# Fitting an antibody to the helices and loop of a PRD domain

The target, a PRD domain-containing protein, poses a problem of mixed chemistry. Its binding site places charged and nonpolar helical side chains beside a short loop with exposed backbone. An antibody must cover the nonpolar surface while compensating any polar groups it separates from water.

Target sequence: MNNGAVINDVGEQAAQTERLADKMLQQVFALLSRHDIVPNDVQEQMLTSHVRAMAHRSISGEPLPEVDASLFEEISEDSMMLAREVVAQFGNLPDEEAWLLSVHFEVAKDNL

Starting antibody variable domains: VH: QITLKESGPTLVKPTQTLTLTCTFSGFSGPFKNIAVSWIRQPPGKALEWLASIYLEEVKDYNPSLKSRLTVTKDTSKNQVVLTMTNMDPVDTATYYCARDQHLNFYYWGQGTLVTVSS VL: DIQMTQSPSSLSTSVGDRVTITCRASQDVNNDVAWYQQKPGKAPKLLIYDADILESGVASRFSGSGSGTDFTFTISSLQPEDVATYFCQQNNGVPYTFGQGTKLEIK

Predicted starting complex, target first:
Amino acid sequence: MNNGAVINDVGEQAAQTERLADKMLQQVFALLSRHDIVPNDVQEQMLTSHVRAMAHRSISGEPLPEVDASLFEEISEDSMMLAREVVAQFGNLPDEEAWLLSVHFEVAKDNL
Amino acid sequence: QITLKESGPTLVKPTQTLTLTCTFSGFSGPFKNIAVSWIRQPPGKALEWLASIYLEEVKDYNPSLKSRLTVTKDTSKNQVVLTMTNMDPVDTATYYCARDQHLNFYYWGQGTLVTVSS
Amino acid sequence: DIQMTQSPSSLSTSVGDRVTITCRASQDVNNDVAWYQQKPGKAPKLLIYDADILESGVASRFSGSGSGTDFTFTISSLQPEDVATYFCQQNNGVPYTFGQGTKLEIK
Repeated sequence: MNNGAVINDVGEQAAQTERLADKMLQQVFALLSRHDIVPNDVQEQMLTSHVRAMAHRSISGEPLPEVDASLFEEISEDSMMLAREVVAQFGNLPDEEAWLLSVHFEVAKDNL
Repeated sequence: QITLKESGPTLVKPTQTLTLTCTFSGFSGPFKNIAVSWIRQPPGKALEWLASIYLEEVKDYNPSLKSRLTVTKDTSKNQVVLTMTNMDPVDTATYYCARDQHLNFYYWGQGTLVTVSS
Repeated sequence: DIQMTQSPSSLSTSVGDRVTITCRASQDVNNDVAWYQQKPGKAPKLLIYDADILESGVASRFSGSGSGTDFTFTISSLQPEDVATYFCQQNNGVPYTFGQGTKLEIK
């Protein structure tokens, strides 16, 4: 049985996720540019995919998979704070999202 | 149904410190992850954003008021506390807390009128 | 600070009329504008976010448009319960700022 309302509901959530991701990516790239962090093409694709996943979790309520804090001990303080500024703007994501996002900033900051 | 309620004094004297508490109920997910903003409205005037707290370590303040404001979160009580020092009669306003998500204020408390007079 | 300038400051019109309120930002805010309704003695209520997205549970007669610096809020057919003050707000940059409001009344 085909229900048009079910199809529309899935499309609306996906559209909301895409709009939120686009908004947050603009802020992320503006933030990185202000701090002279320039991702290469692969890093940018990975960052884009990651921010889309964050937007999906923010819209849908899907939980973040378990994250081991010890994997992030080497992340610089500046990369972590930049990541927290981005995660904060979602308004409903846990601090562990900043841990994961900070890796993207940390690896890109050395490109120069 | 998410609800927010502001509490604190309704009358303060000039130079005193105002402390307001916003208490949350009916929300889903951990309170530590919930972003909360404080906004005030002087009688008959525009709304003015004061501060936001997202995570305990991540906060934004209105730059014109930053030296007078402190916002904190008490996750054990589902509360956010705003402190504003050196109150002046021009600070007379209704003070609101609001649920902040994606930088929009989705749910608001009823507001509390704070009058500053000698 | 990004200044939000709203017009008109007040508007008196009839039930069923189309209402248009404008908001101008002092600099480019992309589509980072929200619209709020505030009834006397009540807190504001979010109607529109991201310039043109209707919040869940908000009547379809409300709409928004615009990007950059010029934004429009529309009520397609005014209802008695729409008597309120309406505010735009930008969330593009700190401090987040609101327009001065438009008081809407019925003749």

The prefixes H: and L: mark the antibody's heavy and light chains, and target residues carry no prefix. Numbering runs sequentially along each chain rather than following an antibody scheme. All structures and binding outcomes here are computed, and none has been tested by experiment. Each trial mutates the parent sequence, meaning the best design so far.

## Trial 1: H:Tyr54 to Ile and H:His102 to Phe

These mutations likely make the antibody a far looser binder than the parent sequence, and are discarded. In the parent, H:Tyr54 rests on Ala88, while H:His102, in CDR-H3, lies against Leu20 and Phe90 and hydrogen-bonds to Ser58 and the Phe90 backbone. Phenylalanine offers a ring but no polar atom for Ser58. This may contribute, although the variant cannot be placed reliably.

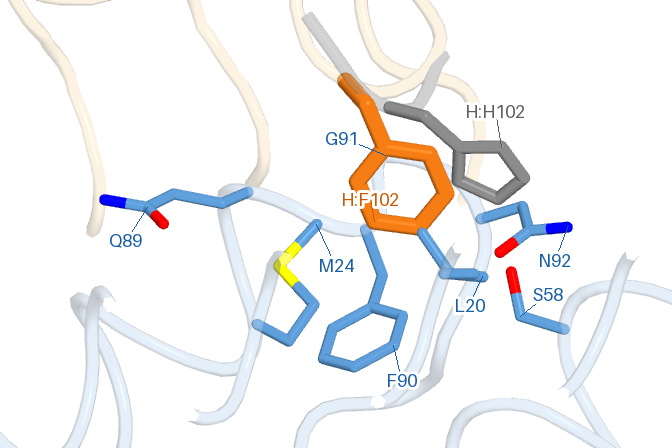
H:His102 to Phe, overlaid on the parent pose near Leu20, Ser58 and Phe90, with the old side chain gray, the new one orange and target residues blue. Each close-up shows one of several predicted models, with close polar atoms joined by dashes; the description keeps to bonds found in a majority of the models.

## Trial 2: H:Arg99 to Thr and L:Asp50 to Leu

Should this pair be adopted, the target is predicted to be held much more weakly, so the parent stands. H:Thr99 loses the arginine's hydrogen bond to the Gly91 backbone. In CDR-L2, L:Leu50 trades a salt bridge with Lys23 for contact with Arg19 and Leu20. The antibody also shifts, and CDR-H1 loses contacts along the target loop. Either lost polar anchor could be responsible.

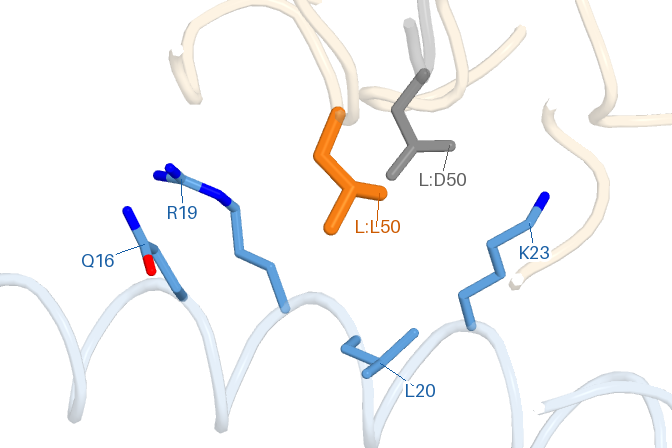
L:Asp50 to Leu beside Arg19, Leu20 and Lys23.

## Trial 3: H:Arg99 to Glu and L:Asp50 to Arg

Calculations indicate that these charge reversals strongly disfavor complex formation, and neither is kept. No dependable pose emerges, but chemistry suggests a cause: glutamate cannot donate arginine's hydrogen bond to Gly91, and L:Arg50 would face the like-charged Lys23.

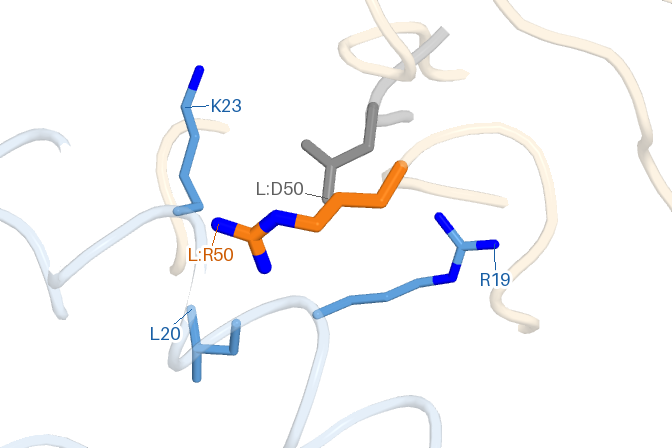
L:Asp50 to Arg near Arg19, Leu20 and Lys23.

## Trial 4: L:Ile53 to Tyr and L:Asn91 to Trp

Should these mutations be made, recognition of the target is expected to continue about unaltered, and the parent stays. L:Tyr53 leans on Arg19 as isoleucine does. L:Trp91 gives up a hydrogen bond to Lys23 and finds no lasting partner. That bond appears dispensable, unless the tyrosine offsets its loss.

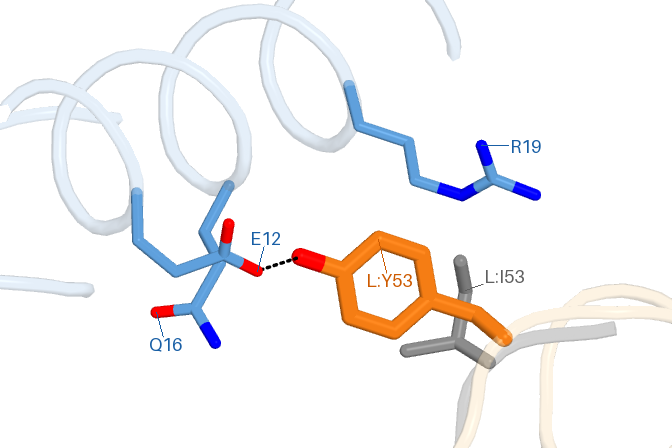
L:Ile53 to Tyr with Glu12, Gln16 and Arg19.

## Trial 5: H:Asn33 to Val and H:His102 to Arg

If this pair is applied, predicted binding goes down sharply, so it is set aside. In the parent, H:Asn33 of CDR-H1 meets Leu93 and Pro94. The variant's position is too uncertain to assign contacts. Branched valine may sit poorly against the loop, or arginine may be too long for the histidine's site.

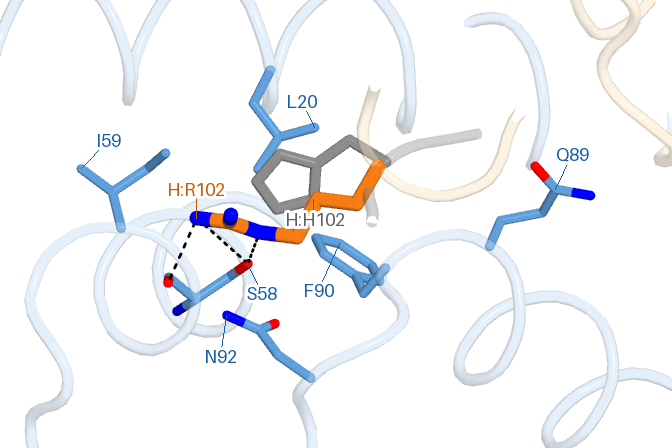
H:His102 to Arg among Leu20, Ser58 and Phe90.

## Trial 6: H:Gln101 to Glu and H:His102 to Asn

These mutations likely give a much looser binder, and the parent is retained. H:Gln101 normally touches Asn92, and glutamate would bring a charge there. Asparagine keeps some of histidine's hydrogen-bonding ability but has no ring to cover Leu20 and Phe90. Without a credible pose, both explanations remain tentative.

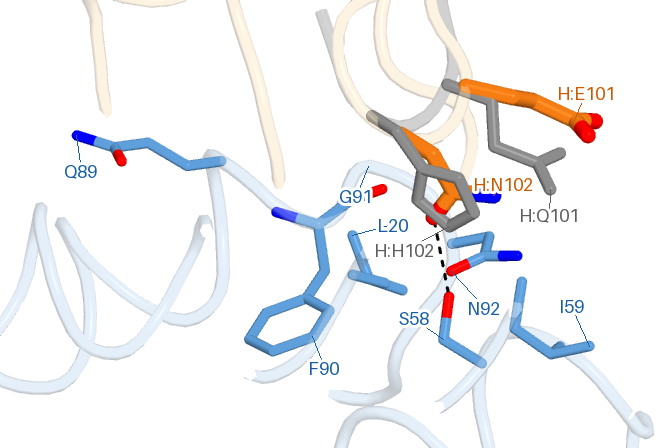
H:Gln101 to Glu and H:His102 to Asn near Ser58, Phe90 and Asn92.

## Trial 7: H:Asn33 to Leu and H:His102 to Val

With this pair adopted, the target is expected to be held far more weakly, so neither carries forward. Again the model settles on no clear arrangement. Both mutations remove polar groups, and valine cannot reproduce histidine's bond to Ser58, which plausibly accounts for part of the loss.

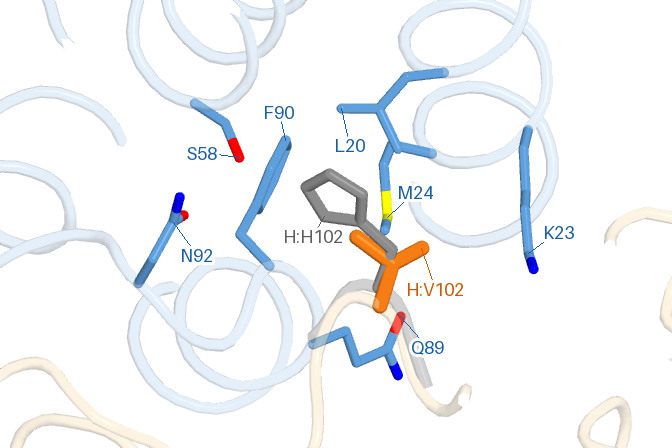
H:His102 to Val, overlaid on the parent pose beside Leu20, Ser58 and Phe90.

## Trial 8: H:Tyr54 to Leu and L:Asp32 to Ser

Calculations indicate that these mutations favor complex formation, and the variant becomes the parent sequence. In CDR-H2, H:Leu54 reaches Val87 as well as Ala88, while L:Ser32 only grazes Lys23, against which the aspartate rests.

Elsewhere, H:His102 gains a backbone hydrogen bond with Gln89 and H:Leu103 meets Met24, although H:Val58 leaves Ala88 and H:Asp60 approaches the like-charged Glu85. Better nonpolar coverage may explain the gain, but the two mutations cannot be judged separately.

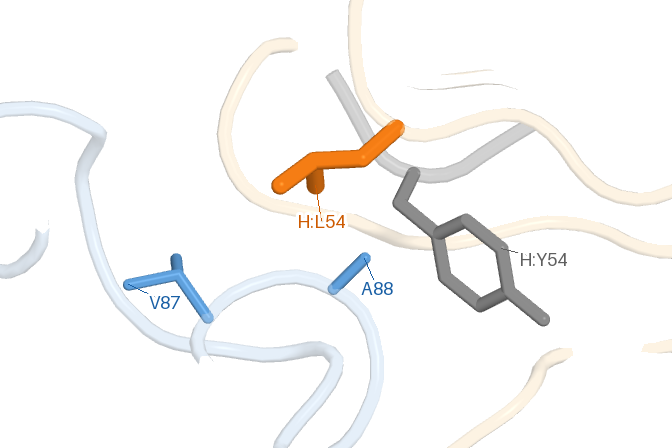
H:Tyr54 to Leu beside Val87 and Ala88.

## Trial 9: H:Asn33 to Asp and H:Ala35 to Lys

Should both be made, recognition is predicted to improve, and they join the parent sequence. H:Asp33, shaped much like asparagine, stays against Leu93 and Pro94. H:Lys35 preserves alanine's contact and backbone hydrogen bond with Gly91, and also reaches Ala88, touching it and bonding to its backbone.

This extra reach may help, as may the separation of H:Asp60 from Glu85. The gain comes despite losing the Met24 contact and a backbone hydrogen bond between L:Asn92 and Gln27.

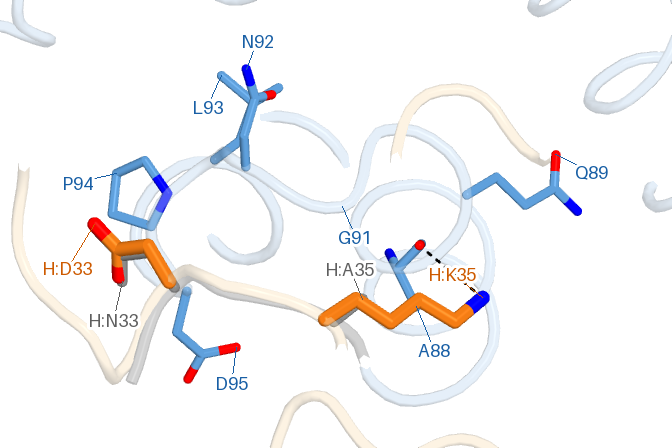
H:Asn33 to Asp and H:Ala35 to Lys with Ala88, Gly91, Leu93 and Pro94.

## Trial 10: H:Val58 to Leu and H:Arg99 to Lys

If these mutations are applied, computed binding goes down, and they are dropped. H:Leu58 touches Glu85 in addition to Arg84, and H:Lys32 gains a salt bridge with Glu96. H:Arg99 merely brushes Asn92 in this parent, and lysine makes no persistent contact. These changes do not readily explain the decline.

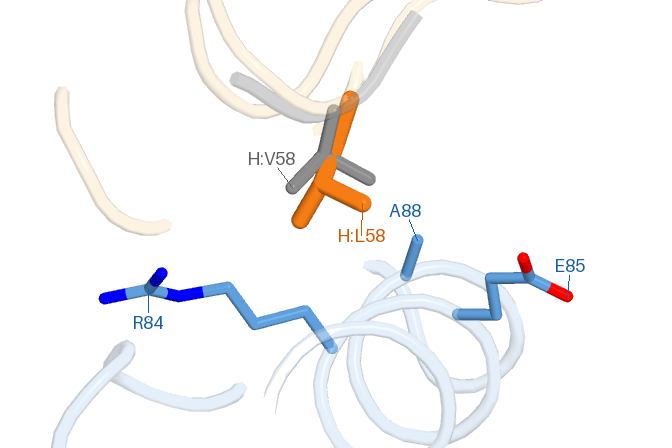
H:Val58 to Leu near Arg84, Glu85 and Ala88.

## Trial 11: H:His102 to Asp and L:Asn30 to His

This pair likely makes the antibody a far looser binder, leaving the parent in place. H:Asp102 still touches Leu20 and bonds to Ser58 and the Phe90 backbone, but loses the packing against Phe90 and the backbone bond with Gln89. Hydrogen bonds appear between H:Asp102 and Lys23, L:His30 and Gln26, and L:Asn92 and Gln27. They may fail to repay the cost of replacing a ring with a charge beside nonpolar residues.

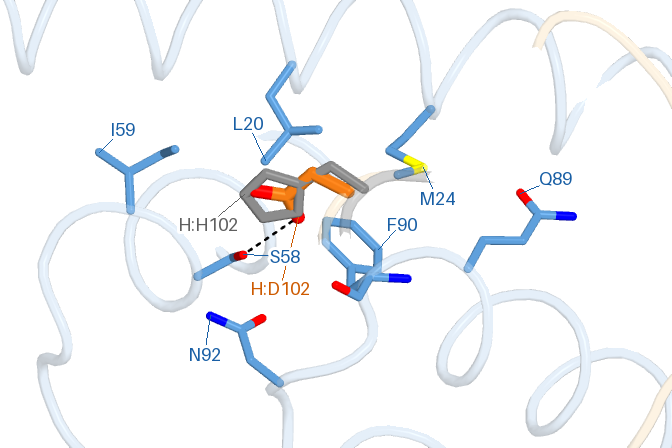
H:His102 to Asp among Leu20, Ser58, Gln89 and Phe90.

## Trial 12: H:Leu54 to Asp and H:Leu103 to Phe

Should these be adopted, the modeled hold on the target becomes much weaker, so both are rejected. H:Asp54 keeps Ala88 but loses Val87. H:Phe103 gains Met24 while giving up leucine's contact with Gln27 and its backbone bond with Gln89. A carboxylate on a nonpolar patch is probably costly, and the bulkier ring may disturb CDR-H3.

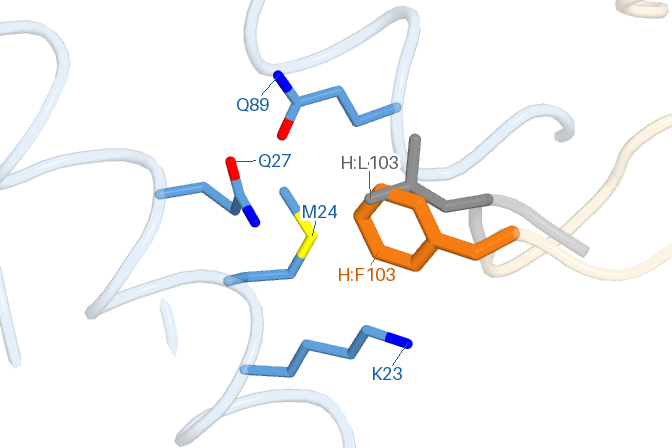
H:Leu103 to Phe with Lys23, Met24, Gln27 and Gln89.

## Trial 13: H:Asp100 to Gln and H:His102 to Tyr

Calculations indicate that this pair disfavors complex formation, and the parent is kept. Either residue at H:100 only skims Gly91. H:Tyr102 retains histidine's contacts and adds a hydrogen bond to Asn92. However, the antibody shifts, breaking the bonds from H:Lys35 to Ala88 and from L:Asn91 to Lys23. The larger ring may fit only at the expense of other contacts.

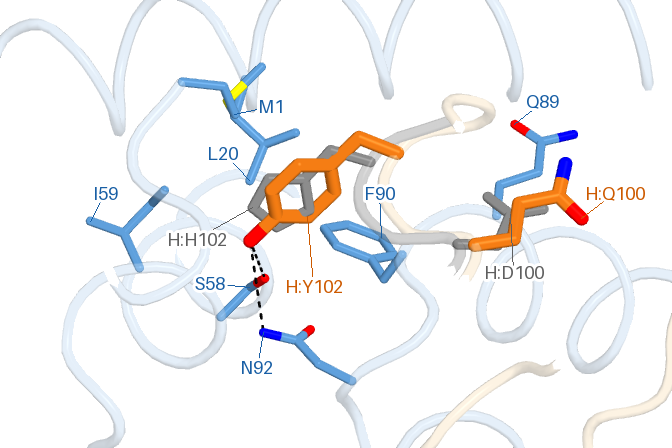
H:Asp100 to Gln and H:His102 to Tyr near Leu20, Ser58, Phe90 and Asn92.

## Trial 14: H:Lys35 to Arg and H:Leu54 to Tyr

With these mutations made, recognition is expected to improve, and the variant becomes the parent sequence. H:Arg35 loses lysine's hydrogen bond to Ala88 but still touches that residue and pairs with the Gly91 backbone. H:Tyr54 covers Val87 and Ala88 and adds a hydrogen bond to the Leu93 backbone. H:Arg99 and L:Asn92 regain their bonds to Gly91 and Gln27, although H:Glu57 nears the like-charged Asp95.

The same tyrosine touches only Ala88 in the starting design, which suggests that its value depends on its neighbors.

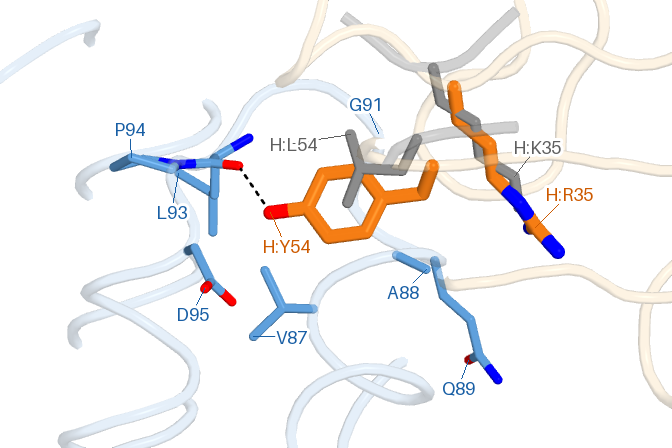
H:Lys35 to Arg and H:Leu54 to Tyr with Val87, Ala88, Gly91 and Leu93.

## Trial 15: H:Arg35 to Ala and H:Tyr54 to Phe

If this pair is applied, predicted binding falls steeply, and the parent stands. H:Ala35 keeps the Gly91 backbone bond but cannot reach Ala88. H:Phe54, lacking the hydroxyl, loses the Leu93 bond and also the Val87 contact. The long side chain, the hydroxyl or both therefore seem important.

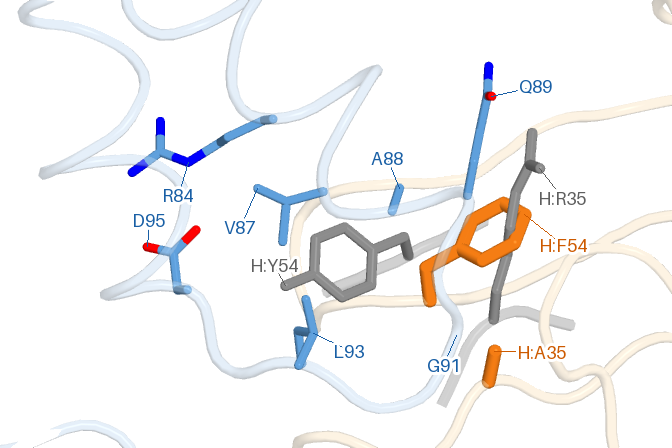
H:Arg35 to Ala and H:Tyr54 to Phe near Val87, Ala88, Gly91 and Leu93.

## The design with H:Asn33 to Asp, H:Ala35 to Arg and L:Asp32 to Ser

The best design is that of trial 14, which has a confidently modeled interface and is predicted to bind far better than the start.

Final sequence: VH: QITLKESGPTLVKPTQTLTLTCTFSGFSGPFKDIRVSWIRQPPGKALEWLASIYLEEVKDYNPSLKSRLTVTKDTSKNQVVLTMTNMDPVDTATYYCARDQHLNFYYWGQGTLVTVSS VL: DIQMTQSPSSLSTSVGDRVTITCRASQDVNNSVAWYQQKPGKAPKLLIYDADILESGVASRFSGSGSGTDFTFTISSLQPEDVATYFCQQNNGVPYTFGQGTKLEIK

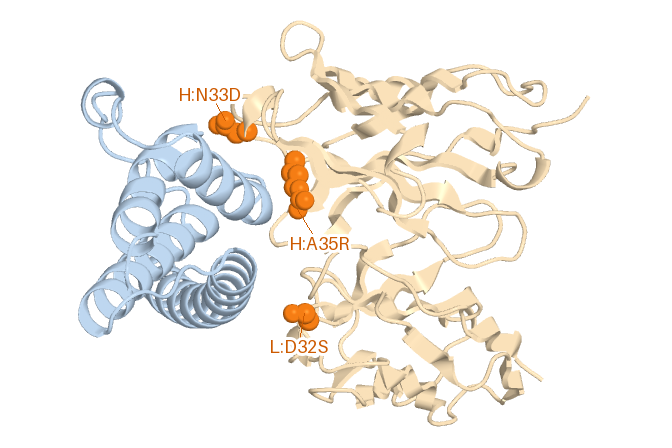
The final complex, with the target pale blue, the antibody pale orange and side chains that differ from the start as orange spheres.

The predictions favor a binder that hydrogen-bonds to the target backbone from Gln89 to Leu93 while covering the nonpolar surface nearby. They favor a long, basic side chain at H:35 together with tyrosine at H:54, over Val87 and Ala88, and a small polar residue at H:33. In CDR-H3 they favor arginine at H:99, leucine at H:103 and histidine at H:102, whose compact polar ring suits Leu20, Phe90 and Ser58 at once. On the light chain, they favor keeping L:Asp50 opposite Lys23, whereas L:53 and L:91 appear more tolerant.

Replacing H:His102 or H:Arg99, removing the acid at L:50 and placing an acid at H:54 all accompany weaker predicted binding and are best avoided. Because every trial changes two residues, each single-position preference remains an inference.